# An Antibody Fv Against a MerR Family Regulator

The target was a MerR family transcriptional regulator from Bacteroidota, or possibly one domain of it.

Target sequence: MTNNEYITLASLCDHYQIEMTFIEDLKNNDLLEITYLENAPCIHQEALRHLEKMFRLHQDLQINVAGIDAVFHLLNQVEDLQHQIQNLQHRLQIYE

Starting Fv: VH: QVQLVQSGAEVKKPGSSVKVSCKASGYTLNNSYINWVRQAPGQGLEYLGIIDFFKGTPNYNEKFKGRVTITADKSTSTAYMELSSLRSEDTAVYYCARSRRISSGYYIPFSVWGQGTMVTVSS VL: DVVMTQSPLSLPVTLGQPASISCRSSQSLVDDRGHNLLYWFQQRPGQSPRRLIYQASSRTSGVPDRFSGSGSGTDFTLKISRVEAEDVGVYYCMQLLEFPYTFGQGTKLEIK

The site was largely helical and rich in carboxylates, with D30, E33, E46, D69, E79 and D80 alongside the hydrophobic L31 and F72. Target residues appear here without a prefix, while H: and L: mark the binder's heavy and light chains, each numbered sequentially.

All structures and binding outcomes came from computation rather than experiment. Each mutant was built on, and compared with, the best design so far, called the incumbent.

## 1. H:N30L, H:S103Y and H:G105D

With these swaps, predicted affinity rose, and the mutant became the incumbent. In CDR-H1, H:L30 reached A70 as well as H73. In CDR-H3, H:Y103 traded serine's hydrogen bond to H50 for packing against H50, F72 and L75, while H:D105 formed a salt bridge with R49 where glycine had only grazed E46. Either added burial or charge pairing could have helped.

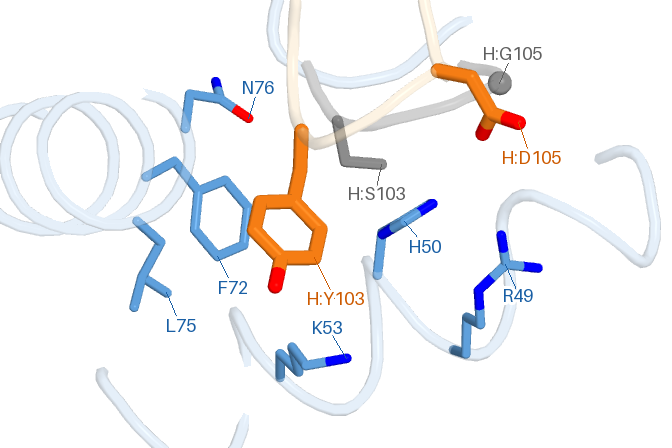
H:S103Y and H:G105D beside R49, H50, F72 and L75, with old side chains gray, new ones orange and target residues blue. Here and below, any dashes link polar atoms that lie close in one sampled model; some don't hold up in repeat predictions, and the text doesn't count them.

## 2. H:R100E and H:S104N

When the binder took on this pair, its modelled engagement was severely impaired. H:R100, in CDR-H3, had formed a salt bridge with D69 and a hydrogen bond to the D30 backbone. Glutamate instead put a negative charge near D69, making repulsion a likely cause. H:N104 also lost serine's hydrogen bond to E79.

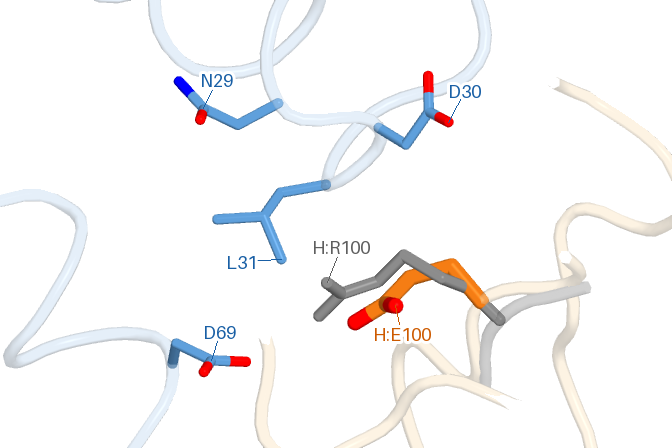
H:R100E with N29, D30, L31 and D69.

## 3. H:T28S, H:Y103H and L:Y54R

These swaps had little effect on predicted binding, and the incumbent stayed. H:H103 kept tyrosine's packing partners and added hydrogen bonds to K53 and N76. In the framework, L:R54 gained a salt bridge to E33 but lost a hydrogen bond to T35, while H:S28 gave up one to D69. Gains and losses may have cancelled.

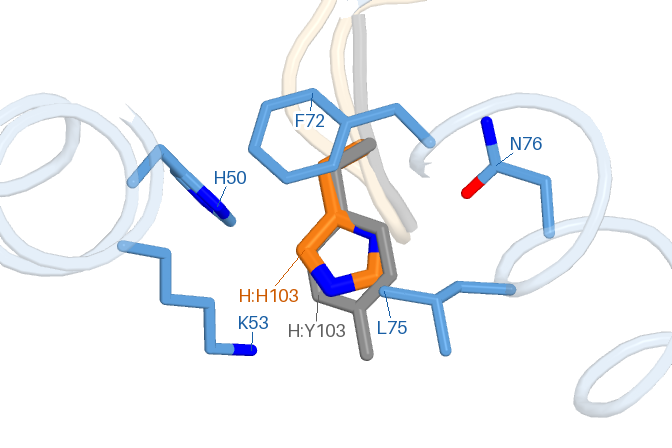
H:Y103H among H50, K53, F72, L75 and N76.

## 4. H:R101G, H:S104M and L:S58D

Computed affinity fell when the binder carried this set. Glycine removed the CDR-H3 arginine's salt bridges to E79 and D80 and its hydrogen bond to N76. H:M104 lay against R49, abandoning serine's bonds to N76 and E79, whereas L:D58 retained the bond to Y6. Leaving the acidic helix short of polar partners probably accounted for the decline.

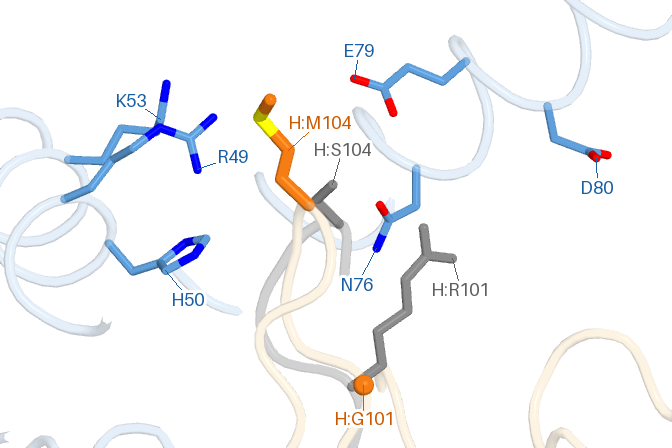
H:S104M and H:R101G with R49, N76, E79 and D80.

## 5. H:Y103S and L:S58N

With this pair, engagement was predicted to be preserved, and neither swap was kept. H:S103 recovered its hydrogen bond to H50 at the expense of the ring's packing, and L:N58, in CDR-L2, rested against Y6 while still bonding to it. The aromatic ring therefore appeared dispensable.

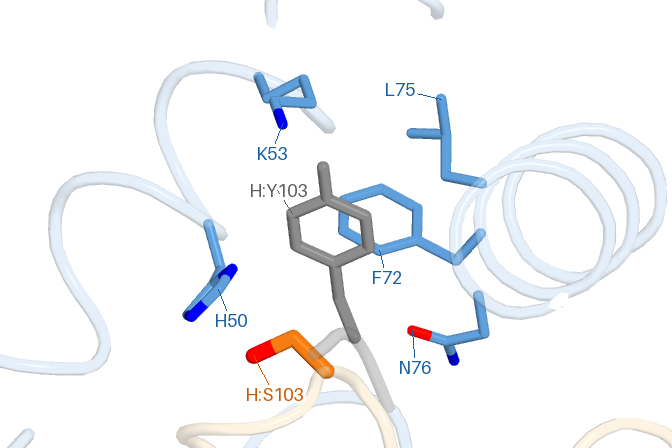
H:Y103S beside H50, F72 and L75.

## 6. H:N31A, H:S104Q and H:S111H

This combination weakened predicted binding. H:N31, in CDR-H1, had leaned on H73 and hydrogen-bonded to it, but alanine scarcely reached the target. H:Q104 and H:H111 kept their predecessors' hydrogen bonds, so the missing amide was a plausible cause, although H:R101 also lost its salt bridge to E79.

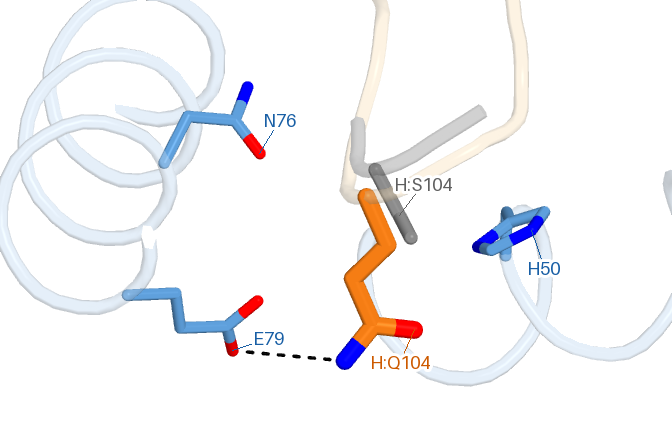
H:S104Q with H50, N76 and E79.

## 7. H:T28Y, H:N31D and H:R98Y

For a binder carrying these swaps, expected affinity fell. H:Y28 lost threonine's hydrogen bond to D69, and H:Y98 settled against D30 as H:S111 lost its bond there. H:D31 bonded to H73 and N76, but its charge may have been unwelcome on so acidic a surface.

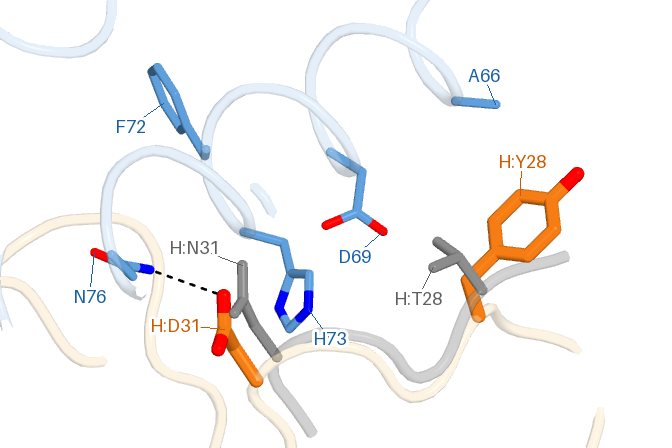
H:N31D and H:T28Y near A66, D69, H73 and N76.

## 8. H:Y27S, H:L30G, L:T60S and L:S61Q

Modelled engagement was essentially preserved after these swaps, leaving the incumbent in place. The smaller CDR-H1 residues surrendered packing with A66, A70 and H73. In CDR-L2, L:S60 remained marginal, while L:Q61 kept the backbone bond to I34 and reached K27. Either the lost packing mattered little or the new contact offset it.

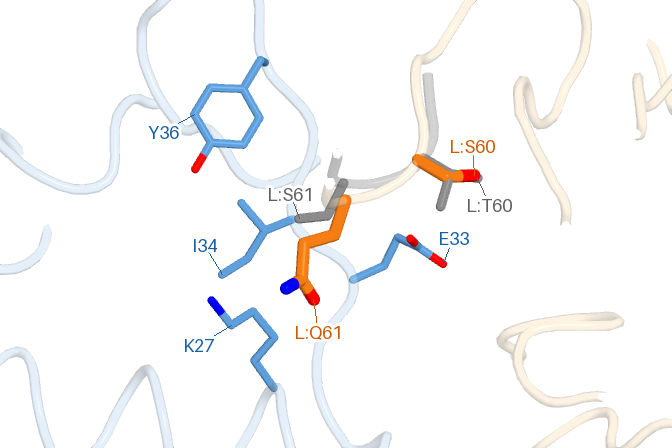
L:S61Q and L:T60S with K27, E33, I34 and Y36.

## 9. H:R101F, H:Y106M, L:R59H and L:S61D

Together these swaps weakened computed binding. Phenylalanine could not replace arginine's salt bridges to E79 and D80, and H:M106 touched H50 but no longer A47. L:H59 maintained the bonds to T35 and Y36, and L:D61 gained a salt bridge to K27 and a hydrogen bond to Y36. The CDR-H3 losses apparently outweighed any light-chain gain.

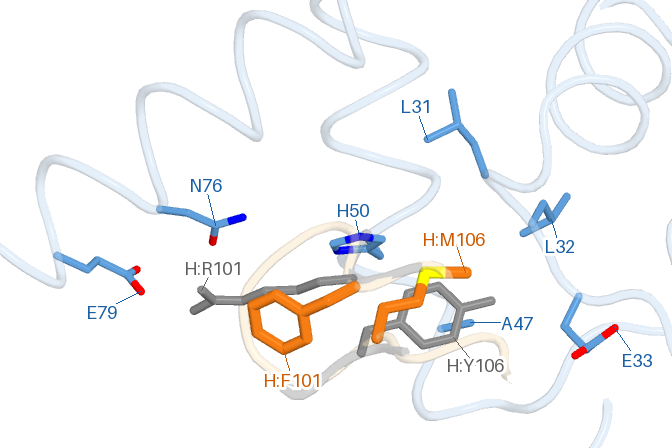
H:Y106M and H:R101F with A47, H50, N76 and E79.

## 10. H:T28S, H:R100S and L:Y54W

Predicted affinity held steady with this set, which was not retained. H:S100 lost the salt bridge to D69 but hydrogen-bonded to D30, while H:S28 and H:N31 supplied bonds to D69. L:W54 stayed against E33 without tyrosine's bond to T35. A small polar residue thus seemed tolerable at H:100, at least in this company.

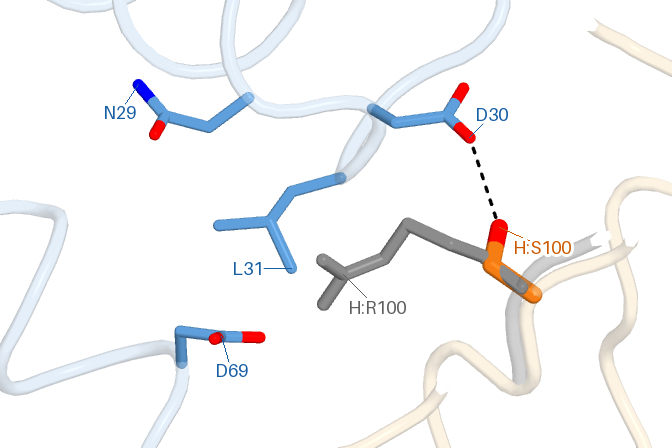
H:R100S beside D30 and D69.

## 11. H:R100Y, H:I102T, H:Y103G and L:R59A

Once the binder took on these swaps, its predicted engagement was greatly impaired. H:Y100 offered D69 a hydrogen bond in place of a salt bridge. H:T102 lost contact with L31 and N76, H:G103 shed the ring's packing, and L:A59 lost the bond to Y36. H:R101 also parted from E79 and D80, suggesting a broad disturbance of CDR-H3.

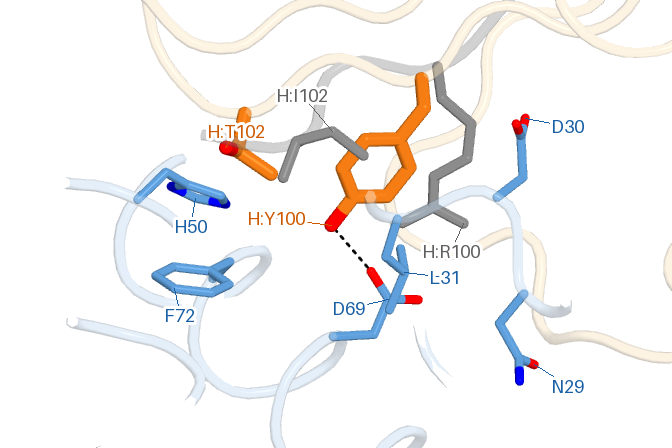
H:R100Y and H:I102T among D30, L31, D69 and F72.

## 12. L:R33F and L:R59L

This pair had no appreciable effect on computed binding and was set aside. In CDR-L1, L:F33 lost the salt bridge to E46 and found no lasting partner. L:L59 kept its backbone bond to T35 and lay against that residue, but released Y36. Neither arginine appeared essential.

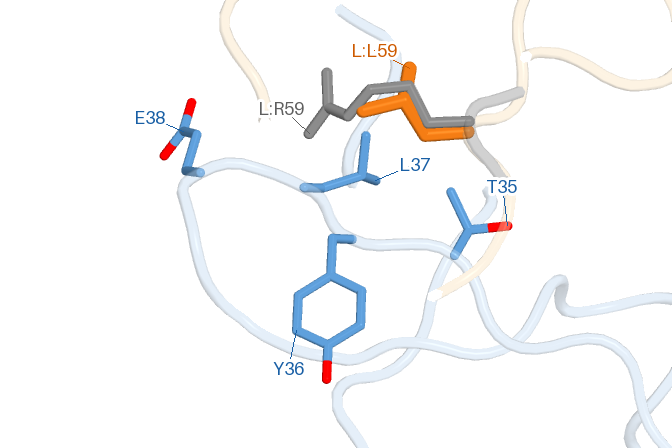
L:R59L alongside T35, Y36, L37 and E38.

## 13. H:R100K and L:S58N

Expected affinity rose with these swaps, and both entered the new incumbent. H:K100 preserved the salt bridge to D69 and the packing with D30, though not the bond to its backbone. L:N58 added close contact with Y6, as it had in mutant 5 without a net gain. Lysine may have fitted better between the aspartates, but the contacts did not clearly explain the improvement.

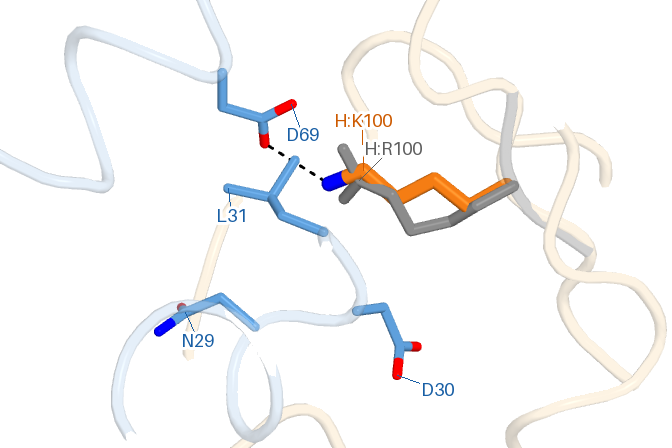
H:R100K with N29, D30, L31 and D69.

## 14. H:T28S, H:N31L and H:Y103S

On taking these swaps, the binder was predicted to engage less well. H:L31 lay against D69, F72 and H73 but could not reproduce asparagine's hydrogen bonds to H73 and N76. H:S103 again traded packing for a bond to H50, and H:28 remained peripheral. Since both serines had appeared in neutral mutants, suspicion fell on the leucine.

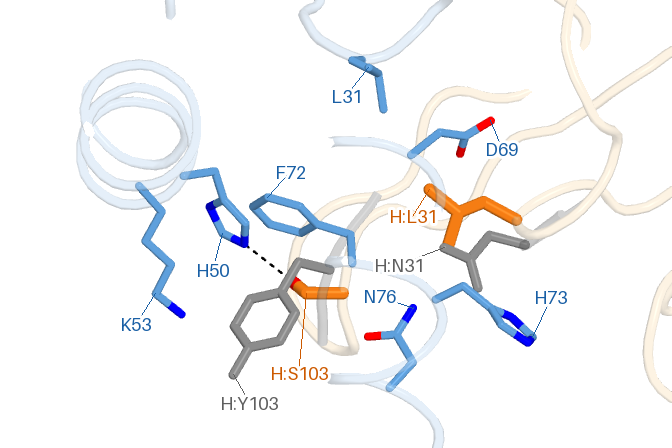
H:N31L and H:Y103S with H50, D69, F72, H73 and N76.

## 15. H:Y103S, H:S111T, L:T60D and L:S61D

These swaps improved predicted binding, and all were carried forward. L:D61 exchanged a backbone bond to I34 for a salt bridge with K27 and a hydrogen bond to Y36, while L:D60 only brushed the target. H:S103 bonded to H50, which H:I102 now also touched, and H:T111 kept the bond to D30. Pairing with K27 was a plausible contributor, though it was never tested alone.

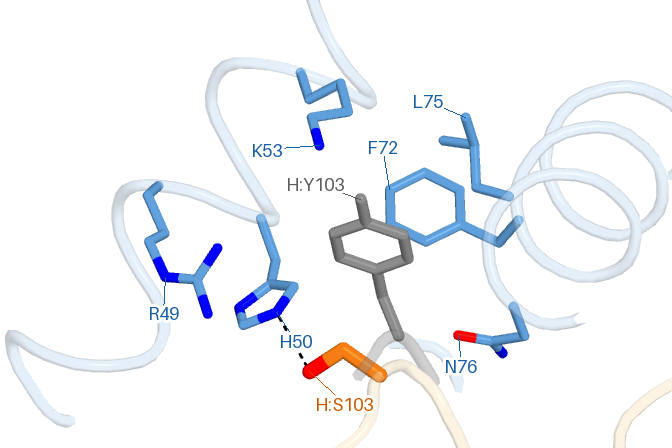
H:Y103S near H50, K53, F72 and L75.

## 16. H:N31Y, H:K100Y, H:Y107M and H:V112K

With this set, computed affinity fell sharply. H:Y31 replaced hydrogen bonds to D69 and H73 with packing, and H:Y100 hydrogen-bonded to D69 without balancing its charge. H:M107 remained marginal, and a new salt bridge from H:K112 to D30 did not rescue the mutant. Bulky rings probably suited the polar surroundings of D69 poorly.

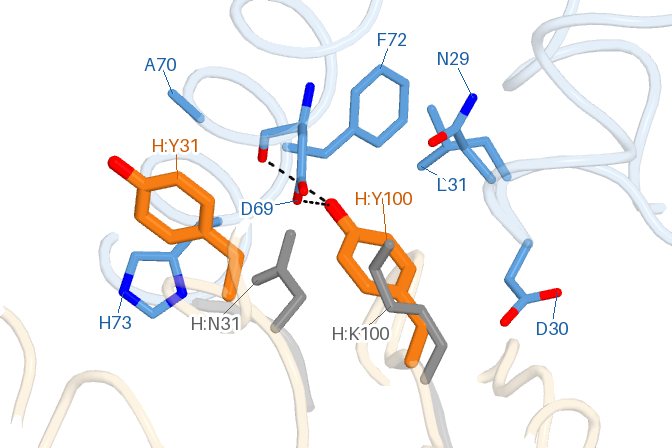
H:K100Y and H:N31Y among D30, L31, D69 and H73.

## The resulting design

Mutant 15 was the best overall, carrying H:N30L, H:R100K, H:G105D, H:S111T, L:S58N, L:T60D and L:S61D, with H:103 back at its original serine. Its predicted binding was far better than that of the starting Fv, although confidence in the modelled interface was moderate.

Final Fv: VH: QVQLVQSGAEVKKPGSSVKVSCKASGYTLLNSYINWVRQAPGQGLEYLGIIDFFKGTPNYNEKFKGRVTITADKSTSTAYMELSSLRSEDTAVYYCARSKRISSDYYIPFTVWGQGTMVTVSS VL: DVVMTQSPLSLPVTLGQPASISCRSSQSLVDDRGHNLLYWFQQRPGQSPRRLIYQASNRDDGVPDRFSGSGSGTDFTLKISRVEAEDVGVYYCMQLLEFPYTFGQGTKLEIK

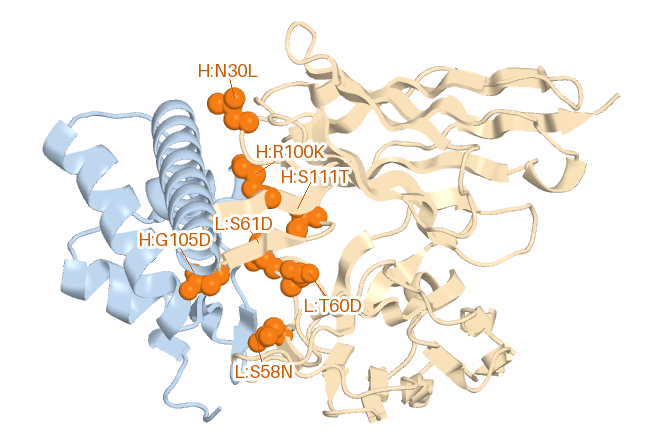
The final complex, with the target pale blue, the binder pale orange and side chains differing from the start as orange spheres.

## What the predictions favored

The predictions favored a CDR-H3 that answered the target's carboxylates with positive charge: lysine at H:100 facing D69, and arginine at H:101 facing D80. H:I102 and H:I108 covered the hydrophobic patch around L31, while asparagine at H:31 and serine at H:104 supplied compact hydrogen-bonding groups. Aspartates appeared in improved designs where they met basic partners, H:105 with R49 and L:61 with K27. An aromatic ring at H:103 was unnecessary.

Because swaps always came in groups, these preferences remained inferences. On that footing, the predictions argued against acidic or aromatic residues at H:100, against replacing H:N31, H:R101 or H:S104, and against trimming H:102 and H:103 together. Extra packing generally seemed a poor exchange for well-placed polar contacts along the helix from D69 to D80.